# Substitutions in a minibinder against parvalbumin beta 2

The binder covered an alanine-rich, mostly helical surface of parvalbumin beta 2 from ray-finned fish (Actinopteri), with aspartates at one end and lysines toward the other.

Target sequence: MAFAGILNDADITAALAACKAEGSFDHKAFFTKVGLAAKSPADIKKVFEIIDQDKSDFVEEDELKLFLQNFSAGARALSDAETKVFLKAGDSDGDGKIGVDEFGAMIKA

Starting 82-residue minibinder: SNHNYSEEEEERIIRRIMKEMAEIFRDVFAKYYNASEEELIRIMEKVIDAYLDNQGLPDYLFYRLYKLLMDKLEEMLKEKFQ

Backbone model:
């Protein structure tokens, strides 16, 4: 598990179960259920680095669409609508990307 | 939050949730096949709580579904560990 030592596997399982149905993903609820909302900025940064698979220091729309797959390879892709809402929440400067500071702010908002 | 579902709507909600949770139960039991009964109960309680919370149900329906799902969990645990 890529998140060993940061996130609890049971919390990941429960968070994924809660949003299994397409259209049911709410990023704020997910952050709470998966245990990210309670983490330090350092731990949030580590999670961001895992999600930022190409190490561009940014998460873009296509990576965000596959967000749940970072937590389980078999997880569904987000719908286009879910992805756009998620991106809009995290992309505070409107450049179509989410940086680590924006990611952290979205989780703590 | 308030009670605004007809009996017909309530039955549809219950049927949908029980059907979806049956699939989720099977997936979790498969994922944690080697877990102890105690560990599996702990995980499934987290799963049920997180799922029902995400549905935004009024309290009475939340607790009714919680009871139905815990009864189903008990049945599946007996089947697996008995």
């Amino acid at each position: 598990m890529a998140f060993a030592g940061i996130l609890n596997d049971a919390d990941i399982t429960a968070a994924l179960a809660a949003c299994k149905a397409e259209g049911s993903f709410d990023h704020k609820a997910f952050f709470t259920k998966v245990g990210l909302a309670a983490k330090s900025p350092a731990d949030i940064k580590k999670v961001f680095e895992i999600i930022d698979q190409d190490k561009s220091d940014f998460v873009e729309e296509d990576e965000l669409k596959l967000f749940l797959q970072n937590f389980s390879a078999g997880a569904r892709a987000l719908s286009d609508a879910e992805t756009k809402v998620f991106l809009k929440a995290g992309d505070s400067d409107g450049d179509g990307k989410i940086g680590v500071d924006e990611f952290g702010a979205m989780i703590k908002a | 939050s308030n009670h605004n579902y007809s009996e017909e709507e309530e039955e549809r909600i219950i049927r949908r949730i029980m059907k979806e949770m049956a699939e989720i139960f099977r997936d979790v039991f498969a994922k944690y096949y080697n877990a102890s009964e105690e560990e599996l109960i702990r995980i499934m309680e987290k799963v049920i709580d997180a799922y029902l919370d995400n549905q935004g149900l009024p309290d009475y329906l939340f607790y009714r579904l919680y009871k139905l799902l815990m009864d189903k969990l008990e049945e599946m645990l007996k089947e697996k560990f008995q």

Binder helix 1 and the following loop ran along target Asp9, Thr13, Ala17 and Lys20, while helix 2 faced target Ala10, Asp11, Ala14, Ala18, Ser24 and Lys33. All structures and binding effects described here were computed rather than measured in a laboratory.

## 1. E20R/D27N

The E20R/D27N mutant was expected to reduce affinity relative to the starting design. In helix 1, Glu20 had no stable target contact, whereas Asp27 formed a salt bridge with target Lys20. The mutant could not be placed reliably, but removing acids and adding arginine near a lysine plausibly weakened the attraction.

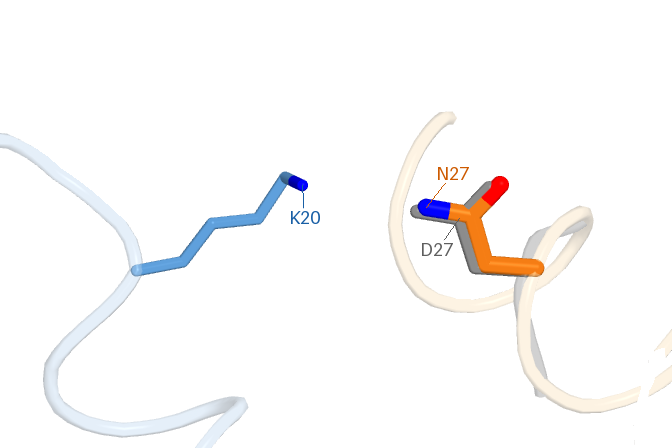
D27N overlaid on the earlier pose near target Lys20, with the old side chain gray, the new one orange and the target blue. The close-ups each come from a single predicted structure, whose polar contacts are dashed; the discussion ignores those that don't recur across predictions.

## 2. D53E/N54L

D53E/N54L was also predicted to reduce affinity, leaving the starting design as the current lead. In helix 2, Asp53 had paired with target Lys33, and Asn54 had hydrogen-bonded to the backbone of target Ala18 and Ser24. A leucine side chain cannot make those bonds, a possible explanation, although the new binding geometry was uncertain.

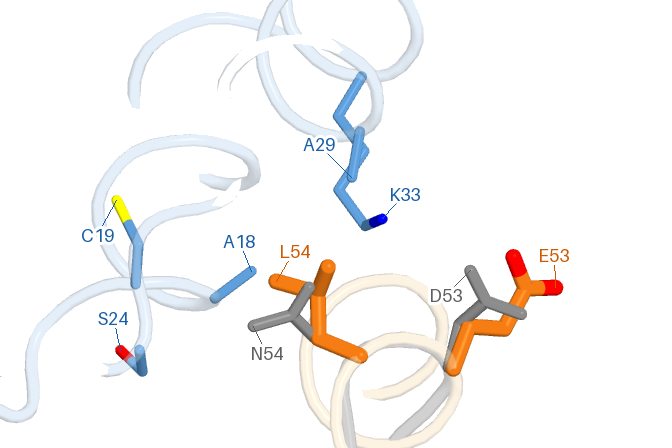
D53E/N54L overlaid on the earlier pose, with target Ala18, Ser24 and Lys33.

## 3. E20M/N54F

E20M/N54F was expected to enhance affinity and became the current lead. Unlike glutamate, binder Met20 rested against target Lys20, whose hydrocarbon stem suits a nonpolar partner. Phe54 exchanged the backbone hydrogen bonds for packing against target Ala18, Cys19, Ala29 and Lys33. That last lysine also gained a salt bridge with binder Asp49 and packing from Asp53. This mutant alone could not show which substitution helped.

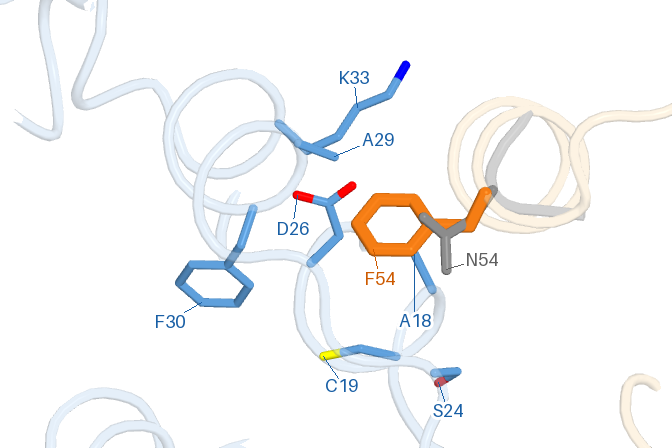
N54F among target Ala18, Cys19, Ala29 and Lys33.

## 4. D27N/K31Y

A large reduction in affinity was predicted for D27N/K31Y, which was discarded. Binder Asp27 had paired with target Lys20, while Lys31 formed a salt bridge with target Asp9 and a hydrogen bond with Thr13. No dependable pose emerged, consistent with neutralizing complementary charges on helix 1.

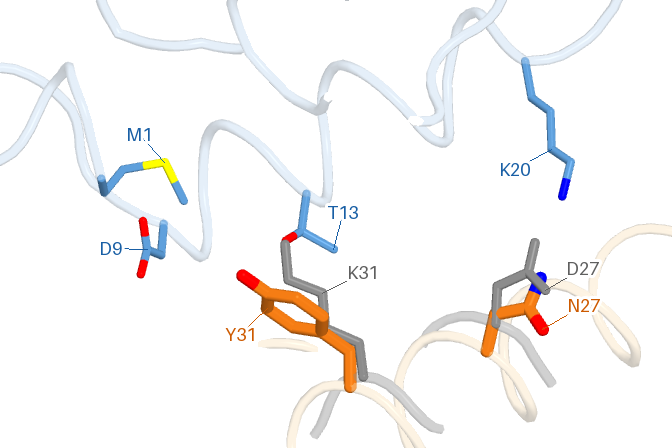
D27N/K31Y with target Asp9, Thr13 and Lys20.

## 5. I43W/A50V

I43W/A50V was expected to reduce affinity sharply and was not kept. In helix 2, Ile43 had only grazed target Ala10, and Ala50 lay against target Ala14 and Lys33. Larger side chains may have crowded the helices apart, though the mutant's placement was too uncertain to confirm this.

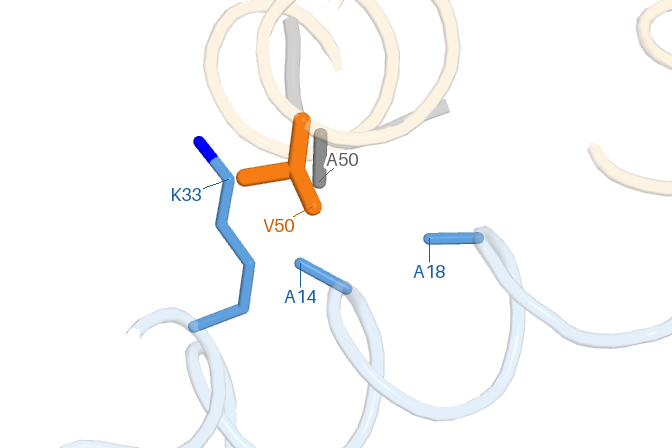
A50V overlaid on the earlier pose, with target Ala14, Ala18 and Lys33.

## 6. F54N

The reversion F54N was expected to enhance affinity and was carried forward. Binder Asn54 again hydrogen-bonded to the backbone of target Ala18, apparently outweighing the loss of phenylalanine's broader packing and the added Lys33 contacts. The current lead now differed from the start only by E20M, which identified methionine as the useful substitution in mutant 3.

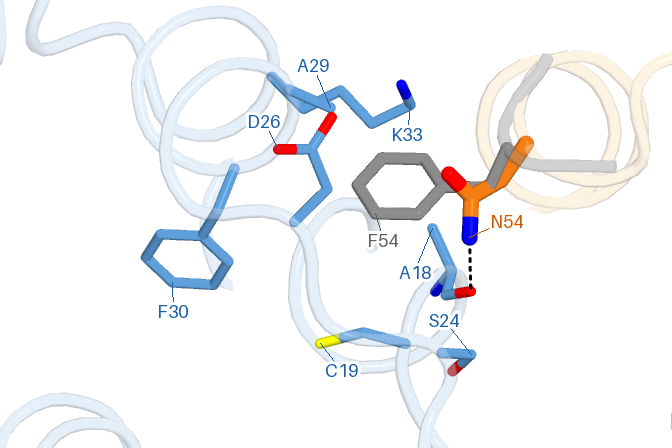
F54N with target Ala18, Cys19, Ser24, Ala29 and Lys33.

## 7. R15E/D27E/E74D

Together, R15E/D27E/E74D were predicted to enhance affinity, and all were retained. Binder Glu27 kept the salt bridge to target Lys20, and binder Tyr32 regained a hydrogen bond to the backbone of target Asp9. Binder positions 15 and 74 had no persistent target contact before or after. Glutamate's longer reach may have helped, but its contribution was not isolated.

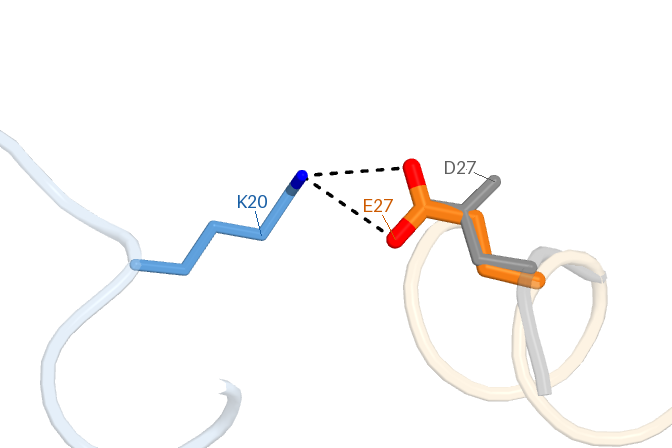
D27E beside target Lys20.

## 8. E7P/G56K

E7P/G56K was expected to reduce affinity and was dropped. Neither binder position engaged the target in either form, so contacts did not explain the result. Proline in helix 1, or the loss of a flexible loop glycine, may have strained the binder.

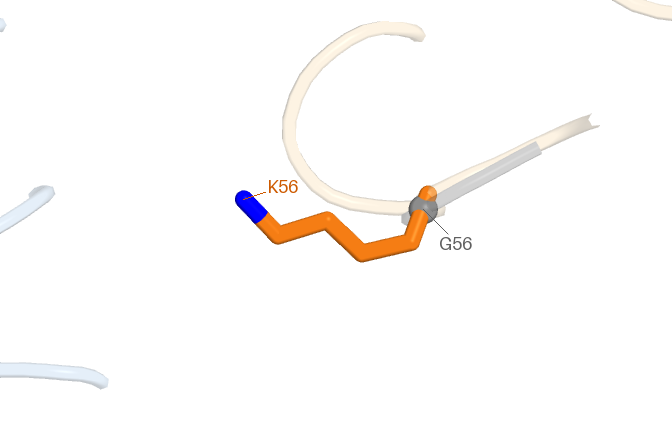
G56K, with no target residue close enough to draw.

## 9. E27D/K31R

With E27D/K31R, predicted affinity fell steeply, and the current lead stood. Binder Glu27 had paired with target Lys20, and Lys31 with target Asp9 and Thr13; the mutant's contacts could not be assigned reliably. Both charges were preserved and earlier leads had accommodated Asp27, suggesting that side-chain shape mattered, perhaps especially at position 31.

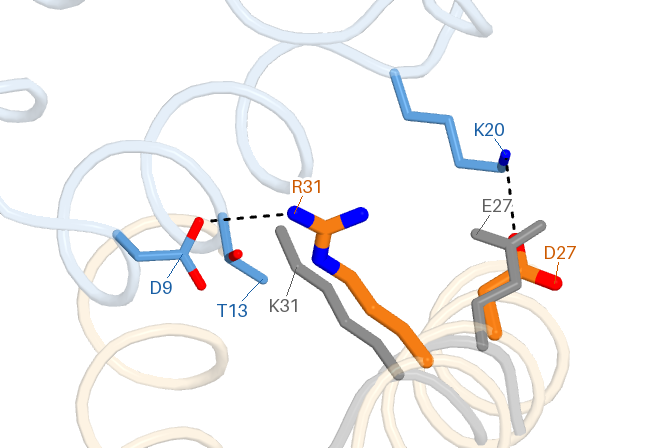
E27D/K31R with target Asp9, Thr13 and Lys20.

## 10. H3Y/F62W

H3Y/F62W was expected to reduce affinity greatly and was set aside. Neither binder His3, near the N terminus, nor Phe62, in helix 3, had held a target contact, and the mutant had no well-defined binding mode. Disturbed packing within the binder was one possible cause.

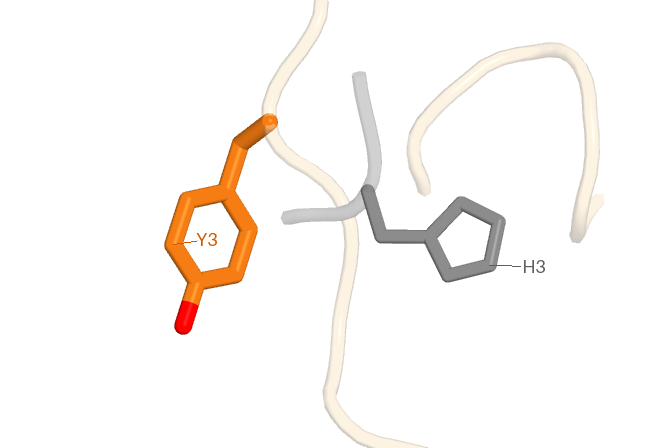
H3Y overlaid on the earlier pose, with no target residue near enough to show.

## 11. D71E

The single substitution D71E was predicted to reduce affinity strongly and was not adopted. This helix 3 position made no lasting target contact with either acid, leaving the loss unexplained.

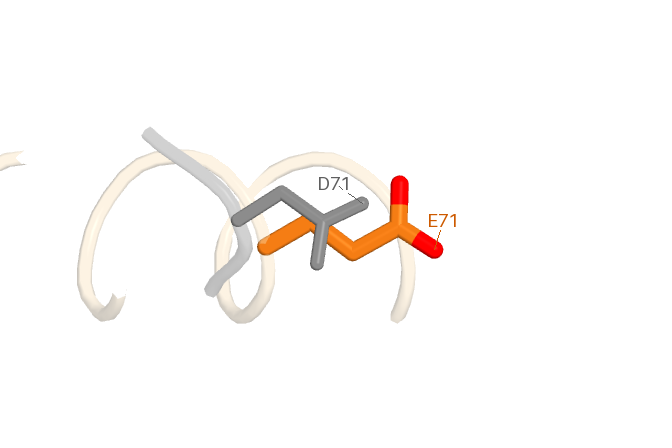
D71E, with no target residue within drawing range.

## 12. E23Q/A50L/Y51M

For E23Q/A50L/Y51M, the expected reduction in affinity was large, and the current lead remained. Binder Glu23 had formed a salt bridge with target Lys20, Ala50 had sat against target Ala14 and Lys33, and Tyr51 had covered target Ala18. No trustworthy arrangement was found for the mutant. Lost charge, lost aromatic packing or added bulk at position 50, as in mutant 5, could each have contributed.

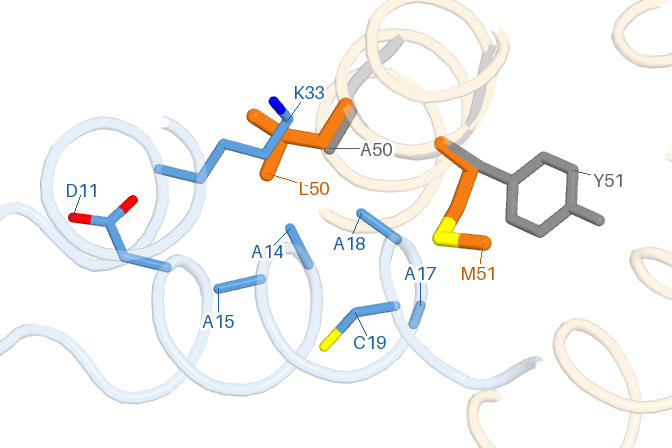
A50L/Y51M overlaid on the earlier pose, with target Ala14, Ala18 and Lys33.

## 13. V28N

V28N was expected to reduce affinity substantially and was rejected. Both side chains, on helix 1, only brushed target Thr13, but binder Tyr32 lost its hydrogen bond to the backbone of target Asp9. Nonpolar valine may have supported the local packing that positioned this tyrosine.

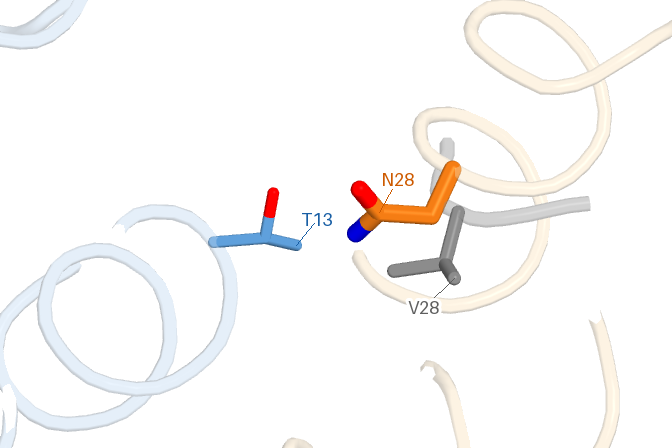
V28N beside target Thr13.

## 14. E45K/K78P

Enhanced affinity was predicted for E45K/K78P, which became the current lead. Binder position 45, in helix 2, and position 78, in a loop, lacked consistent target contacts before and after. The contacts therefore offered no reason for the gain.

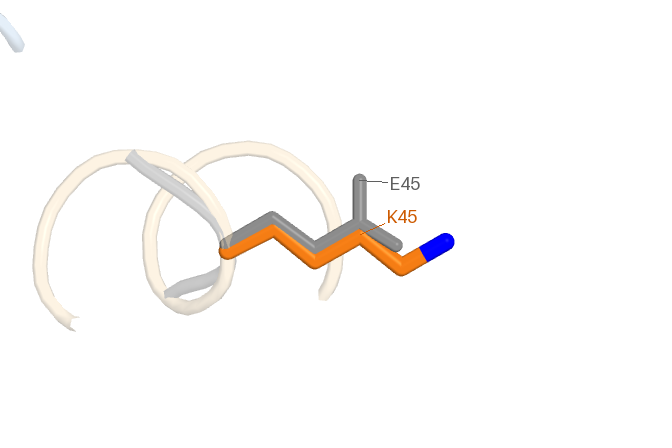
E45K, with no target residue close enough to appear.

## 15. E27D/K31N

E27D/K31N was expected to reduce affinity severely and was not retained. Binder Asp27 still paired with target Lys20, but Asn31 lost the links that lysine had made to target Asp9 and Thr13. Binder Glu23 also lost its salt bridge to target Lys20. Short, neutral asparagine seemed a poor replacement for lysine, although the substitutions were not separated.

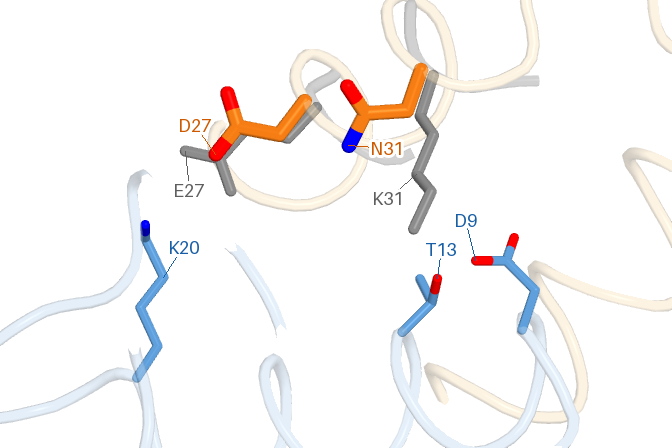
E27D/K31N with target Asp9, Thr13 and Lys20.

## 16. Y51S

Y51S greatly reduced predicted affinity and was discarded. Binder Tyr51 had packed against target Ala18, whereas serine made only glancing contact with Ala17 and Ala18. Binder Met20 and Glu23 also disengaged from target Lys20, suggesting that the ring on helix 2 helped seat helix 1.

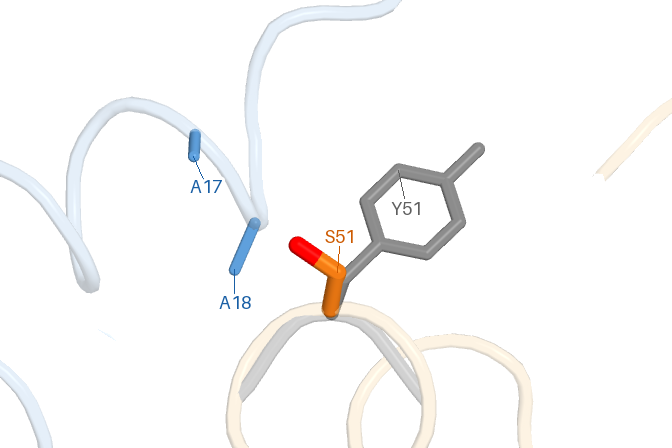
Y51S beside target Ala17 and Ala18.

## The final design and what the target favored

Mutant 14 was the best design overall. It carried R15E/E20M/D27E/E45K/E74D/K78P, had a confidently modelled interface, and was expected to bind far more strongly than the starting design.

Final sequence: SNHNYSEEEEERIIERIMKMMAEIFREVFAKYYNASEEELIRIMKKVIDAYLDNQGLPDYLFYRLYKLLMDKLDEMLPEKFQ

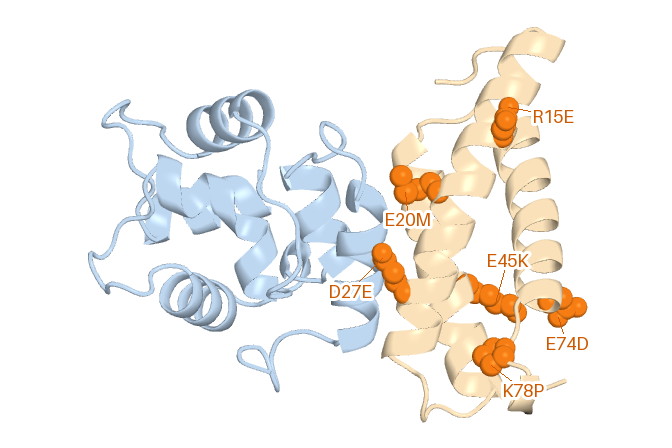
The final complex, with the target pale blue, the binder pale orange and side chains differing from the start as orange spheres.

The predictions favored a close-fitting nonpolar center, with binder Ile24, Val47, Ala50 and aromatic Tyr51 over target Ala14, Ala17 and Ala18. Complementary charges surrounded it: binder Glu23 and Glu27 met target Lys20, alongside nonpolar Met20, while binder Lys46 met target Asp11 and binder Asp53 met target Lys33. Binder Lys31 and Tyr32 anchored one end at target Asp9 and Thr13. At the other, binder Asn54 hydrogen-bonded to the target backbone and was preferred to phenylalanine.

The predictions disfavored serine at binder position 51 and asparagine at 28. Mutants that neutralized position 27, replaced Lys31 or enlarged Ala50 also fared worse, although each carried other substitutions. Even a conservative change without target contacts, D71E, carried a large predicted cost.